Client: My target is a thioesterase family protein from an uncultured Selenomonas species, possibly just one domain of it: MVETKIAVGMKREAVSKVTEENTAIAMKSGSLPVFATPSMTALMEQAAAELVDDLVPEDWTSVGISLNIRHKAATALGRDVRGEAEVKSFDGRQLTFAVKAFDDAGEIGEGIHERVLVNREKFMGKVAAK

The starting minibinder is: RLIGVEEIKSAEDFEKFMKQMARVAGLNEKQYEEFRKKFPKRESVESYYNSYKVEYALLGKELTVEEFIKEFAEEVKEALQ

The two are predicted to dock like this:
Amino acid sequence: MVETKIAVGMKREAVSKVTEENTAIAMKSGSLPVFATPSMTALMEQAAAELVDDLVPEDWTSVGISLNIRHKAATALGRDVRGEAEVKSFDGRQLTFAVKAFDDAGEIGEGIHERVLVNREKFMGKVAAK
Amino acid sequence: RLIGVEEIKSAEDFEKFMKQMARVAGLNEKQYEEFRKKFPKRESVESYYNSYKVEYALLGKELTVEEFIKEFAEEVKEALQ
């Protein structure tokens, strides 16, 4: 029965830059100095996670349960990137997002992301007891 | 003795389940009225049940009937106080 301000159609953006720390080489996800697929994925998730945290009580948050994405274009070191998340469904606990990523030339990735709302202390207590 | 969401087959089963939750959570009559407004039918409770199953799956566990009833009762009691 957690009260939230979450509504279908809400969007959030996260911004970043391709740096030496988030390339495929740095992430050990490839051999080229381009924006890593896992780094793009993390940026998309950041947008979704921050959207939820802005709209739920402080003792609640969300955890990710799935990401299904496609990396559509490469982005060079030093370029600006951004991720976007849009709420597509929310049943009071579980959310589905459409996620996208962009550089200055256009869309570089897209996908579907799912999250579930959890109480911070209760969830972390269960994790610790595992 | 404990009734899980998957055992709710009729309106009578739903009534028994909701009264069980009221007893476990220790709800007074006013709190029970609010609880019933928030969860007017099986589908309302089923959504919460499915979400707790997802949460437990992230822990590598299957949610038991007893665990769900405890978790849901605690959440309802906290929300209605």

How does it sit?

Consultant: All structures and binding effects here are computed, with no experimental measurement behind them. The binder's third helix lays Val54, Leu58 and Leu59 on a hydrophobic patch formed by target Ile65, Val116, Phe123 and Val127. Binder Tyr48, Ser51 and Tyr52 pack on target Arg93. Glutamates in the third and fourth helices pair with target Arg93, Lys122 and Lys126, while several binder side chains gather around target Met1.

Client: Does changing serine 51 to glutamine and glutamate 75 to tyrosine make the association less stable?

Consultant: Yes, it is predicted to become less stable. Binder Glu75 normally forms a salt bridge with target Arg93, hydrogen-bonds to the Met1 backbone and packs on Trp60. The variant has no reliable placement, and either replacement could be responsible.

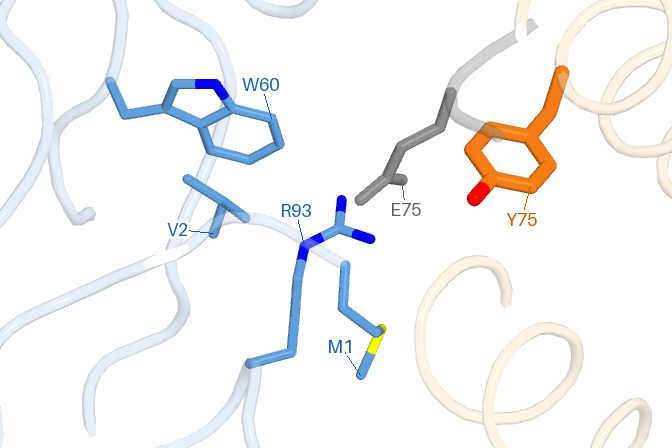
Glutamate 75 to tyrosine near target Met1, Trp60 and Arg93, with the old side chain gray, the new one orange and target residues blue. Only one of the repeated predictions is pictured each time, with dashes for its possible hydrogen bonds; the text counts only contacts that most of the models share.

Client: Is alanine 11 to glutamate likely to strengthen binding?

Consultant: No, the prediction is neutral. Neither side chain at this first-helix position holds a steady contact with the target, so we keep the starting design.

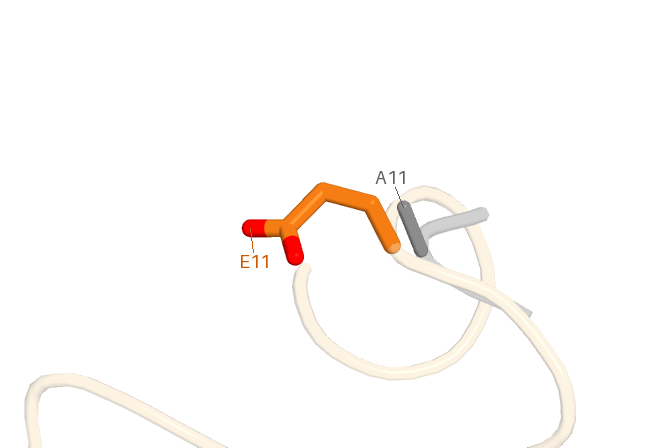
Alanine 11 to glutamate, with no target residue near enough to draw.

Client: Is leucine 80 to threonine a help, a hindrance or neither?

Consultant: Neither, by prediction. Binder Leu80 packs on target Met1 and the smaller threonine loses that contact, which suggests it is dispensable.

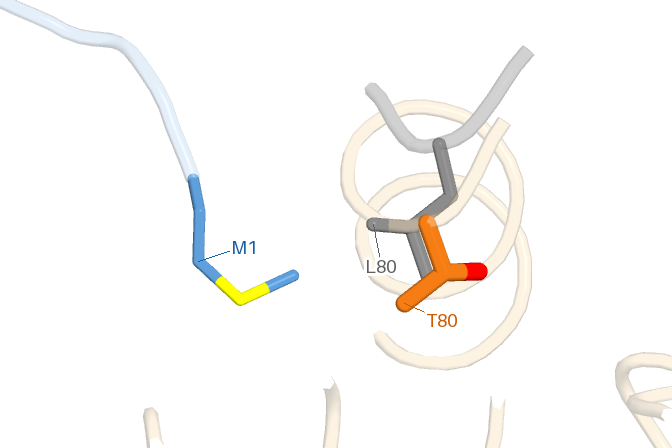
Leucine 80 to threonine beside target Met1.

Client: Do glutamate 55 to glutamine and glutamate 75 to methionine destabilize the complex?

Consultant: Yes, the modelled complex is less stable, and its arrangement is uncertain. Both binder glutamates pair with target Arg93, and Glu55 also with Lys126. Removing both charges beside this basic surface may be the cost.

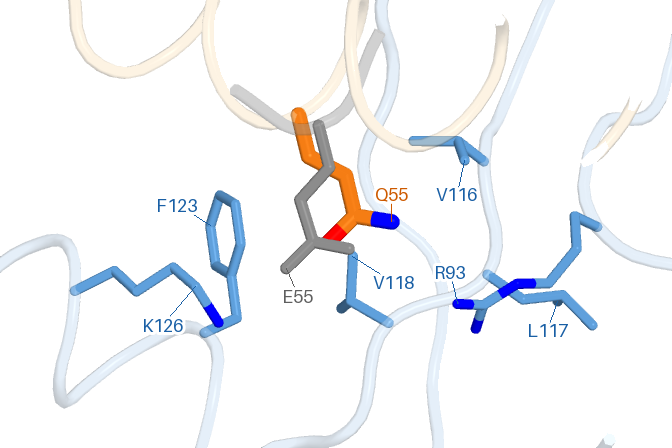
Glutamate 55 to glutamine among target Arg93, Phe123 and Lys126.

Client: Would glutamate 62 to lysine with glutamate 75 to tyrosine strengthen binding?

Consultant: No, they are expected to weaken it, and no dependable binding mode emerges. Binder Glu62 lies in a loop without steady target contact, so suspicion falls on Tyr75 again, although it never appears alone.

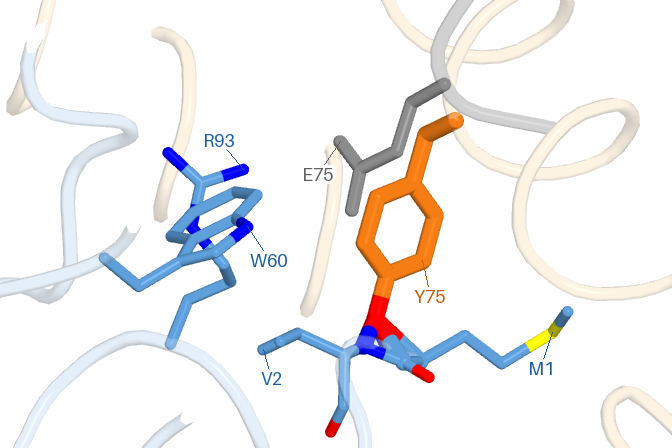
Glutamate 75 to tyrosine beside target Met1, Val2, Trp60 and Arg93.

Client: What is your verdict on tyrosine 48 to proline?

Consultant: A large predicted hindrance. Binder Tyr48 packs on target Met1 and Arg93 and hydrogen-bonds to the Met1 backbone. The variant cannot be placed with confidence. Proline lacks a backbone amide hydrogen and may distort the third helix, so this need not mean that tyrosine is essential.

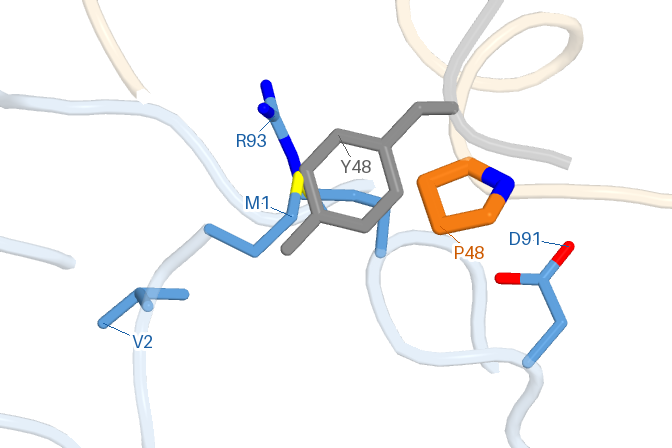
Tyrosine 48 to proline near target Met1, Asp91 and Arg93.

Client: Is the association less stable with glutamate 55 to glutamine and leucine 58 to glutamine?

Consultant: Yes, in the prediction, which leaves the docking unresolved. Binder Glu55 gives up its charge, and Leu58, which packs on target Ile65 and Phe123, turns polar. Either could matter.

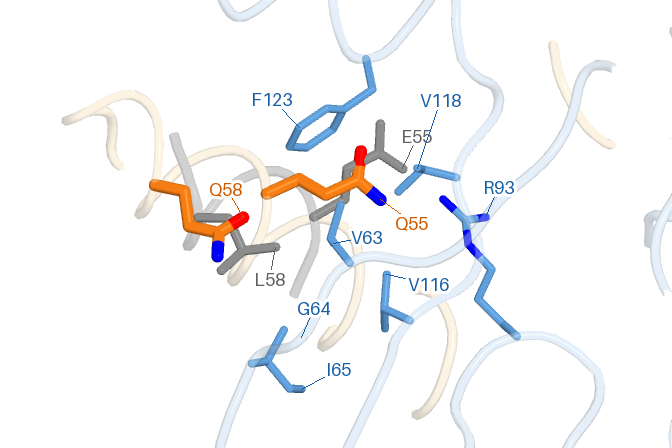
Glutamate 55 to glutamine and leucine 58 to glutamine facing target Ile65, Arg93 and Phe123.

Client: Is serine 51 to tyrosine likely to tighten binding?

Consultant: No, it is computed to be about neutral. Tyrosine keeps the packing on target Arg93, reaches Val116 and hydrogen-bonds to the Leu117 backbone. However, binder Lys38 and Phe39 stop packing on target Met1, and binder Ser47 loses its hydrogen bond to target Asp91. The gains and losses may cancel.

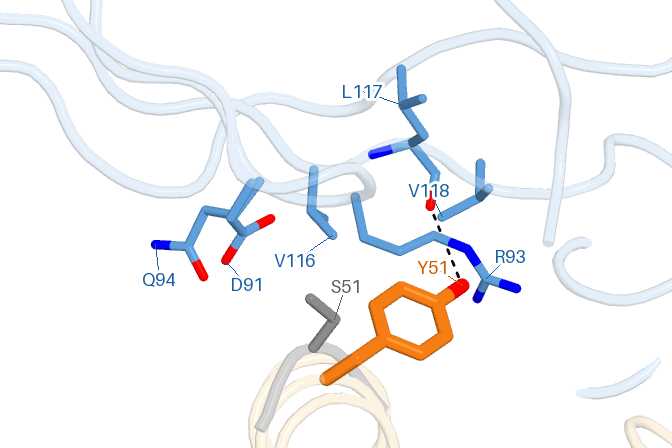
Serine 51 to tyrosine near target Arg93, Val116 and Leu117.

Client: Do glutamate 75 to alanine and valine 76 to tyrosine help or hinder?

Consultant: Neither, really, as modelled. Binder Ala75 loses the glutamate's interactions and only grazes target Met1. Binder Tyr76 packs on Met1 as valine did, and Phe72 joins in as Lys38 and Ala79 withdraw. So Glu75 is not indispensable: perhaps bulky replacements there are the trouble, or Tyr76 compensates.

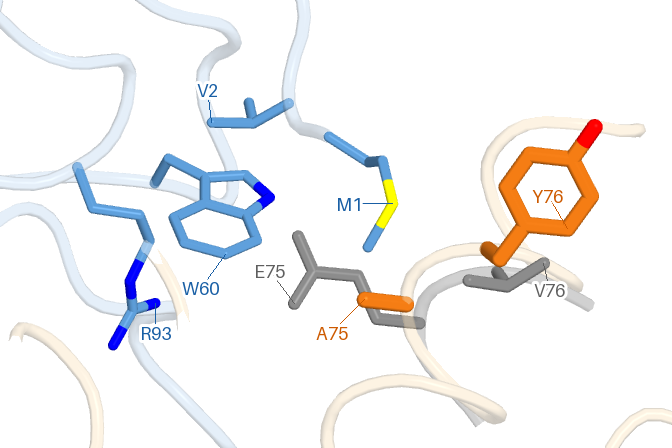
Glutamate 75 to alanine and valine 76 to tyrosine near target Met1, Trp60 and Arg93.

Client: Do tyrosine 52 to arginine and glycine 60 to phenylalanine reduce stability?

Consultant: Yes, predicted stability falls sharply, with no trustworthy pose. Binder Tyr52 packs on target Arg93, where another arginine could be repelled. Binder Gly60 only brushes target Lys130, but its loop may need glycine's flexibility.

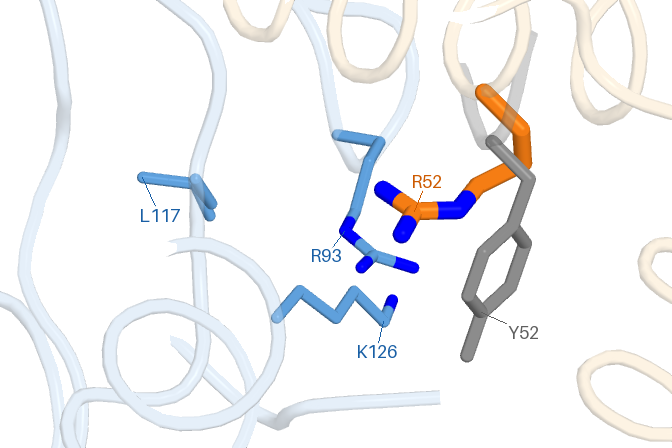
Tyrosine 52 to arginine near target Arg93, Leu117 and Lys126.

Client: Should valine 76 to arginine strengthen binding?

Consultant: No, weaker binding is predicted, and the binder's position becomes unclear. Binder Val76 packs on target Met1. Since tyrosine is tolerated alongside Ala75, charge in this nonpolar cluster seems a likelier problem than size.

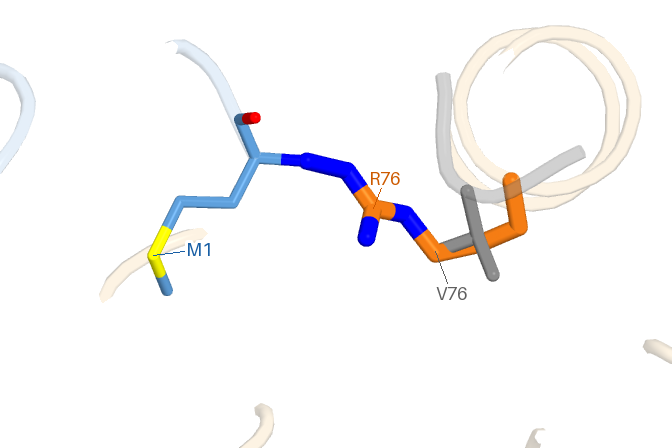
Valine 76 to arginine beside target Met1.

Client: How would you judge serine 51 to glycine?

Consultant: A large help in the prediction, and it becomes the running best. Where serine packs on target Arg93, glycine only skims Arg93, Gln94 and Val116. Binder Ser47 now packs on target Asp91, and binder Glu55 loses its salt bridge to target Arg93. These contacts do not explain the gain. Glycine may let the helix settle better, though tyrosine's neutral result argues against simple crowding.

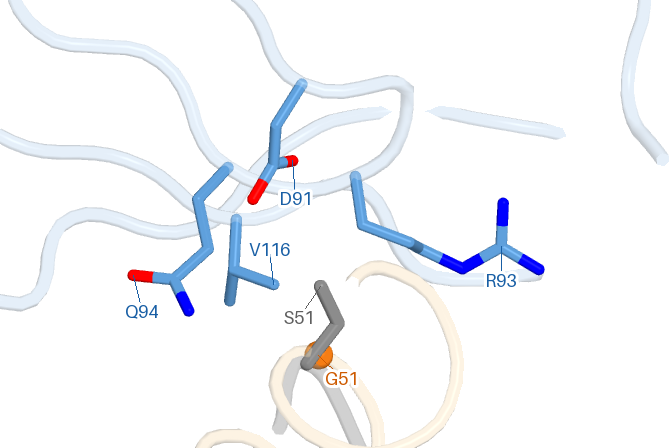
Serine 51 to glycine opposite target Asp91, Arg93, Gln94 and Val116.

Client: With Gly51 carried forward, do lysine 30 to serine and leucine 59 to lysine make the complex less stable?

Consultant: Yes, much less stable by prediction, with no convincing fit. Binder Lys30 has no steady target contact, whereas Leu59 packs on target Lys126 and Val127. A positive charge on that partly hydrophobic, partly basic surface is the likelier cause.

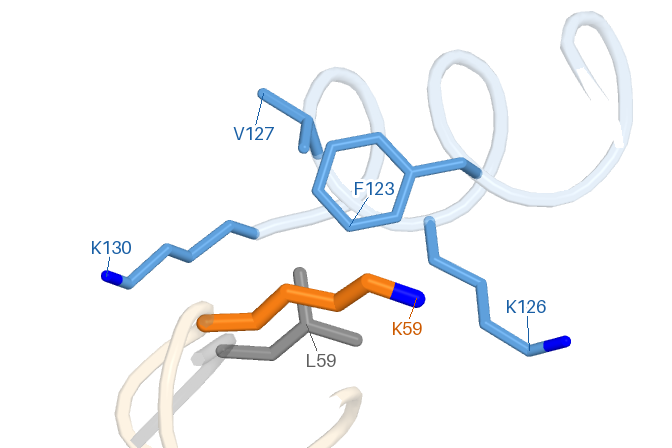
Leucine 59 to lysine near target Phe123, Lys126, Val127 and Lys130.

Client: Are phenylalanine 39 to methionine and glutamate 74 to phenylalanine likely to improve binding?

Consultant: No, the expected effect is neutral. Binder Met39 still packs on target Met1, and binder Phe74 rests on target Lys122, which glutamate scarcely reaches. Lys122 trades its salt bridge with binder Glu78 for one with Glu71. Neither replacement is kept.

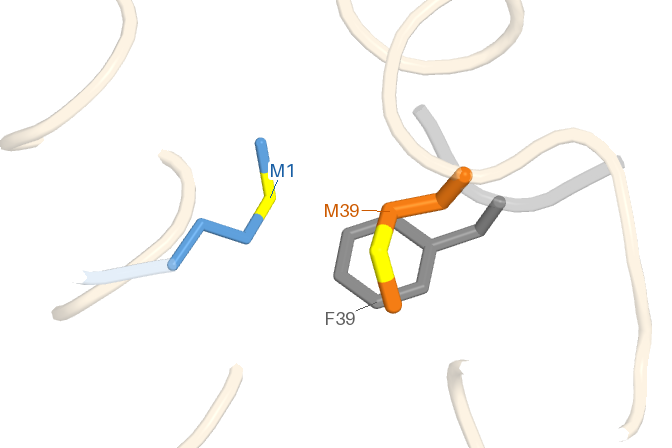
Phenylalanine 39 to methionine beside target Met1.

Client: Leucine 58 to arginine with glutamate 78 to lysine: help, hindrance or neither?

Consultant: A predicted hindrance. Binder Arg58 exchanges packing on target Ile65 and Phe123 for a hydrogen bond to the Gly64 backbone. Binder Lys78 pairs with target Asp59 instead of Lys122, which binder Glu71 and Glu74 take over. The new polar contacts may not repay the lost hydrophobic packing.

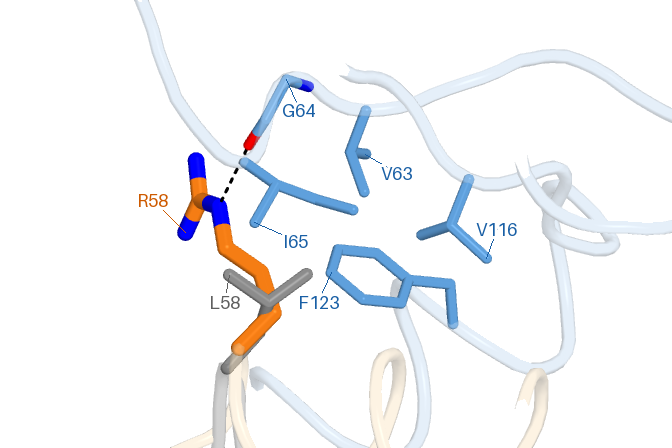
Leucine 58 to arginine near target Gly64, Ile65 and Phe123.

Client: Do tyrosine 52 to glutamine and leucine 59 to glutamate destabilize the association?

Consultant: Yes, greatly, according to a prediction that finds no secure placement. In the running best, binder Tyr52 only lightly meets target Arg93, while Leu59 packs on target Lys126 and Val127. Both charges at position 59 now accompany large losses, suggesting a need for nonpolar character, though each comes with a second replacement.

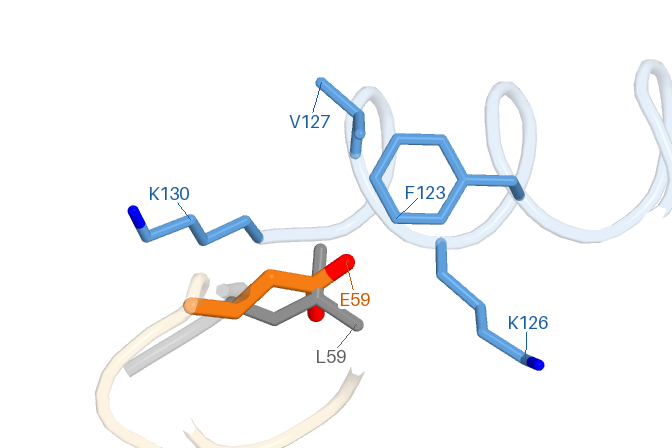
Leucine 59 to glutamate near target Phe123, Lys126 and Val127, with the variant laid onto the earlier design's pose.

Client: Are serine 47 to alanine and leucine 59 to methionine likely to strengthen binding?

Consultant: Yes, stronger binding is predicted, and both enter the running best. Binder Ala47 keeps the packing on target Asp91 without serine's hydrogen bond to its backbone. Binder Met59 retains target Lys126 and Val127 and adds Phe123. Methionine's flexible chain may suit that patch, and alanine favors helices, but their contributions cannot be separated.

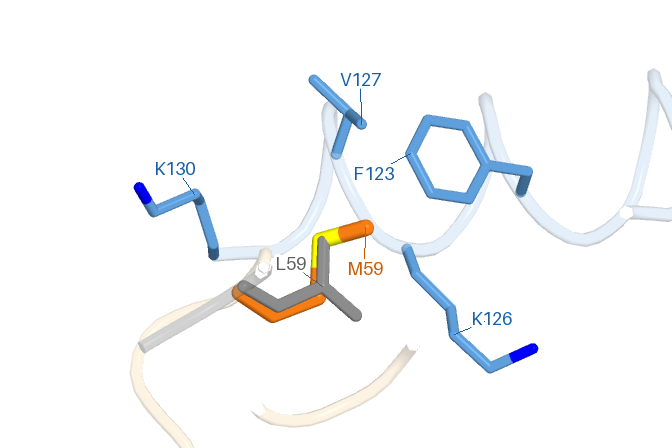
Leucine 59 to methionine against target Phe123, Lys126 and Val127.

Client: And your verdict on tyrosine 48 to isoleucine with glutamate 71 to aspartate?

Consultant: A help, as computed, and both are carried forward. Binder Ile48 leaves target Met1 but still packs on Arg93, and binder Asp71 preserves the salt bridge to target Lys126. Binder Glu74 gains a salt bridge to target Lys122, while binder Tyr52 loses a hydrogen bond to target Arg93. The new charge pair may contribute, but neither replacement can be credited alone.

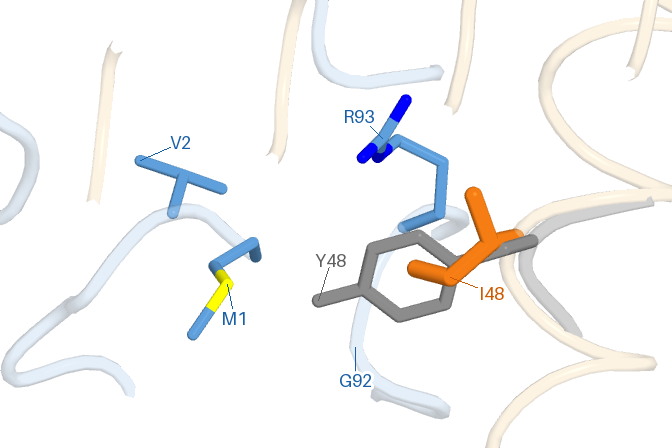
Tyrosine 48 to isoleucine near target Met1, Gly92 and Arg93.

Client: Which design is best overall?

Consultant: That last variant, with Ala47, Ile48, Gly51, Met59 and Asp71. Its modelled interface is confident, and it is predicted to bind far better than the start: RLIGVEEIKSAEDFEKFMKQMARVAGLNEKQYEEFRKKFPKRESVEAIYNGYKVEYALMGKELTVEEFIKDFAEEVKEALQ

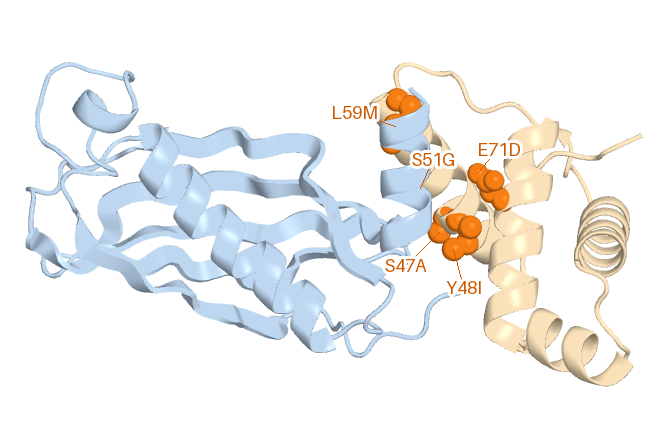
The final complex, with the target pale blue, the binder pale orange and side chains that differ from the start as orange spheres.

Client: So what does this target want from a binder?

Consultant: The predictions favor nonpolar side chains at binder positions 54, 58 and 59, covering target Ile65, Val116, Phe123 and Val127. Near target Asp91 and Arg93, they favor alanine at binder position 47, isoleucine at 48 and, most clearly, glycine at 51. Acidic binder residues line the basic rim: 55 and 71 meet target Lys126, 74 and 78 meet Lys122, and 75 meets Arg93, though not every pairing is essential. Binder positions 39, 76, 79 and 80 offer a fairly forgiving nonpolar cradle for target Met1.

The predictions disfavor proline at binder position 48 and arginine at 76. On the less certain evidence of paired replacements, they also disfavor polar or charged residues at 58, charges at 59, bulky replacements at 75, and giving up Glu55 or Tyr52.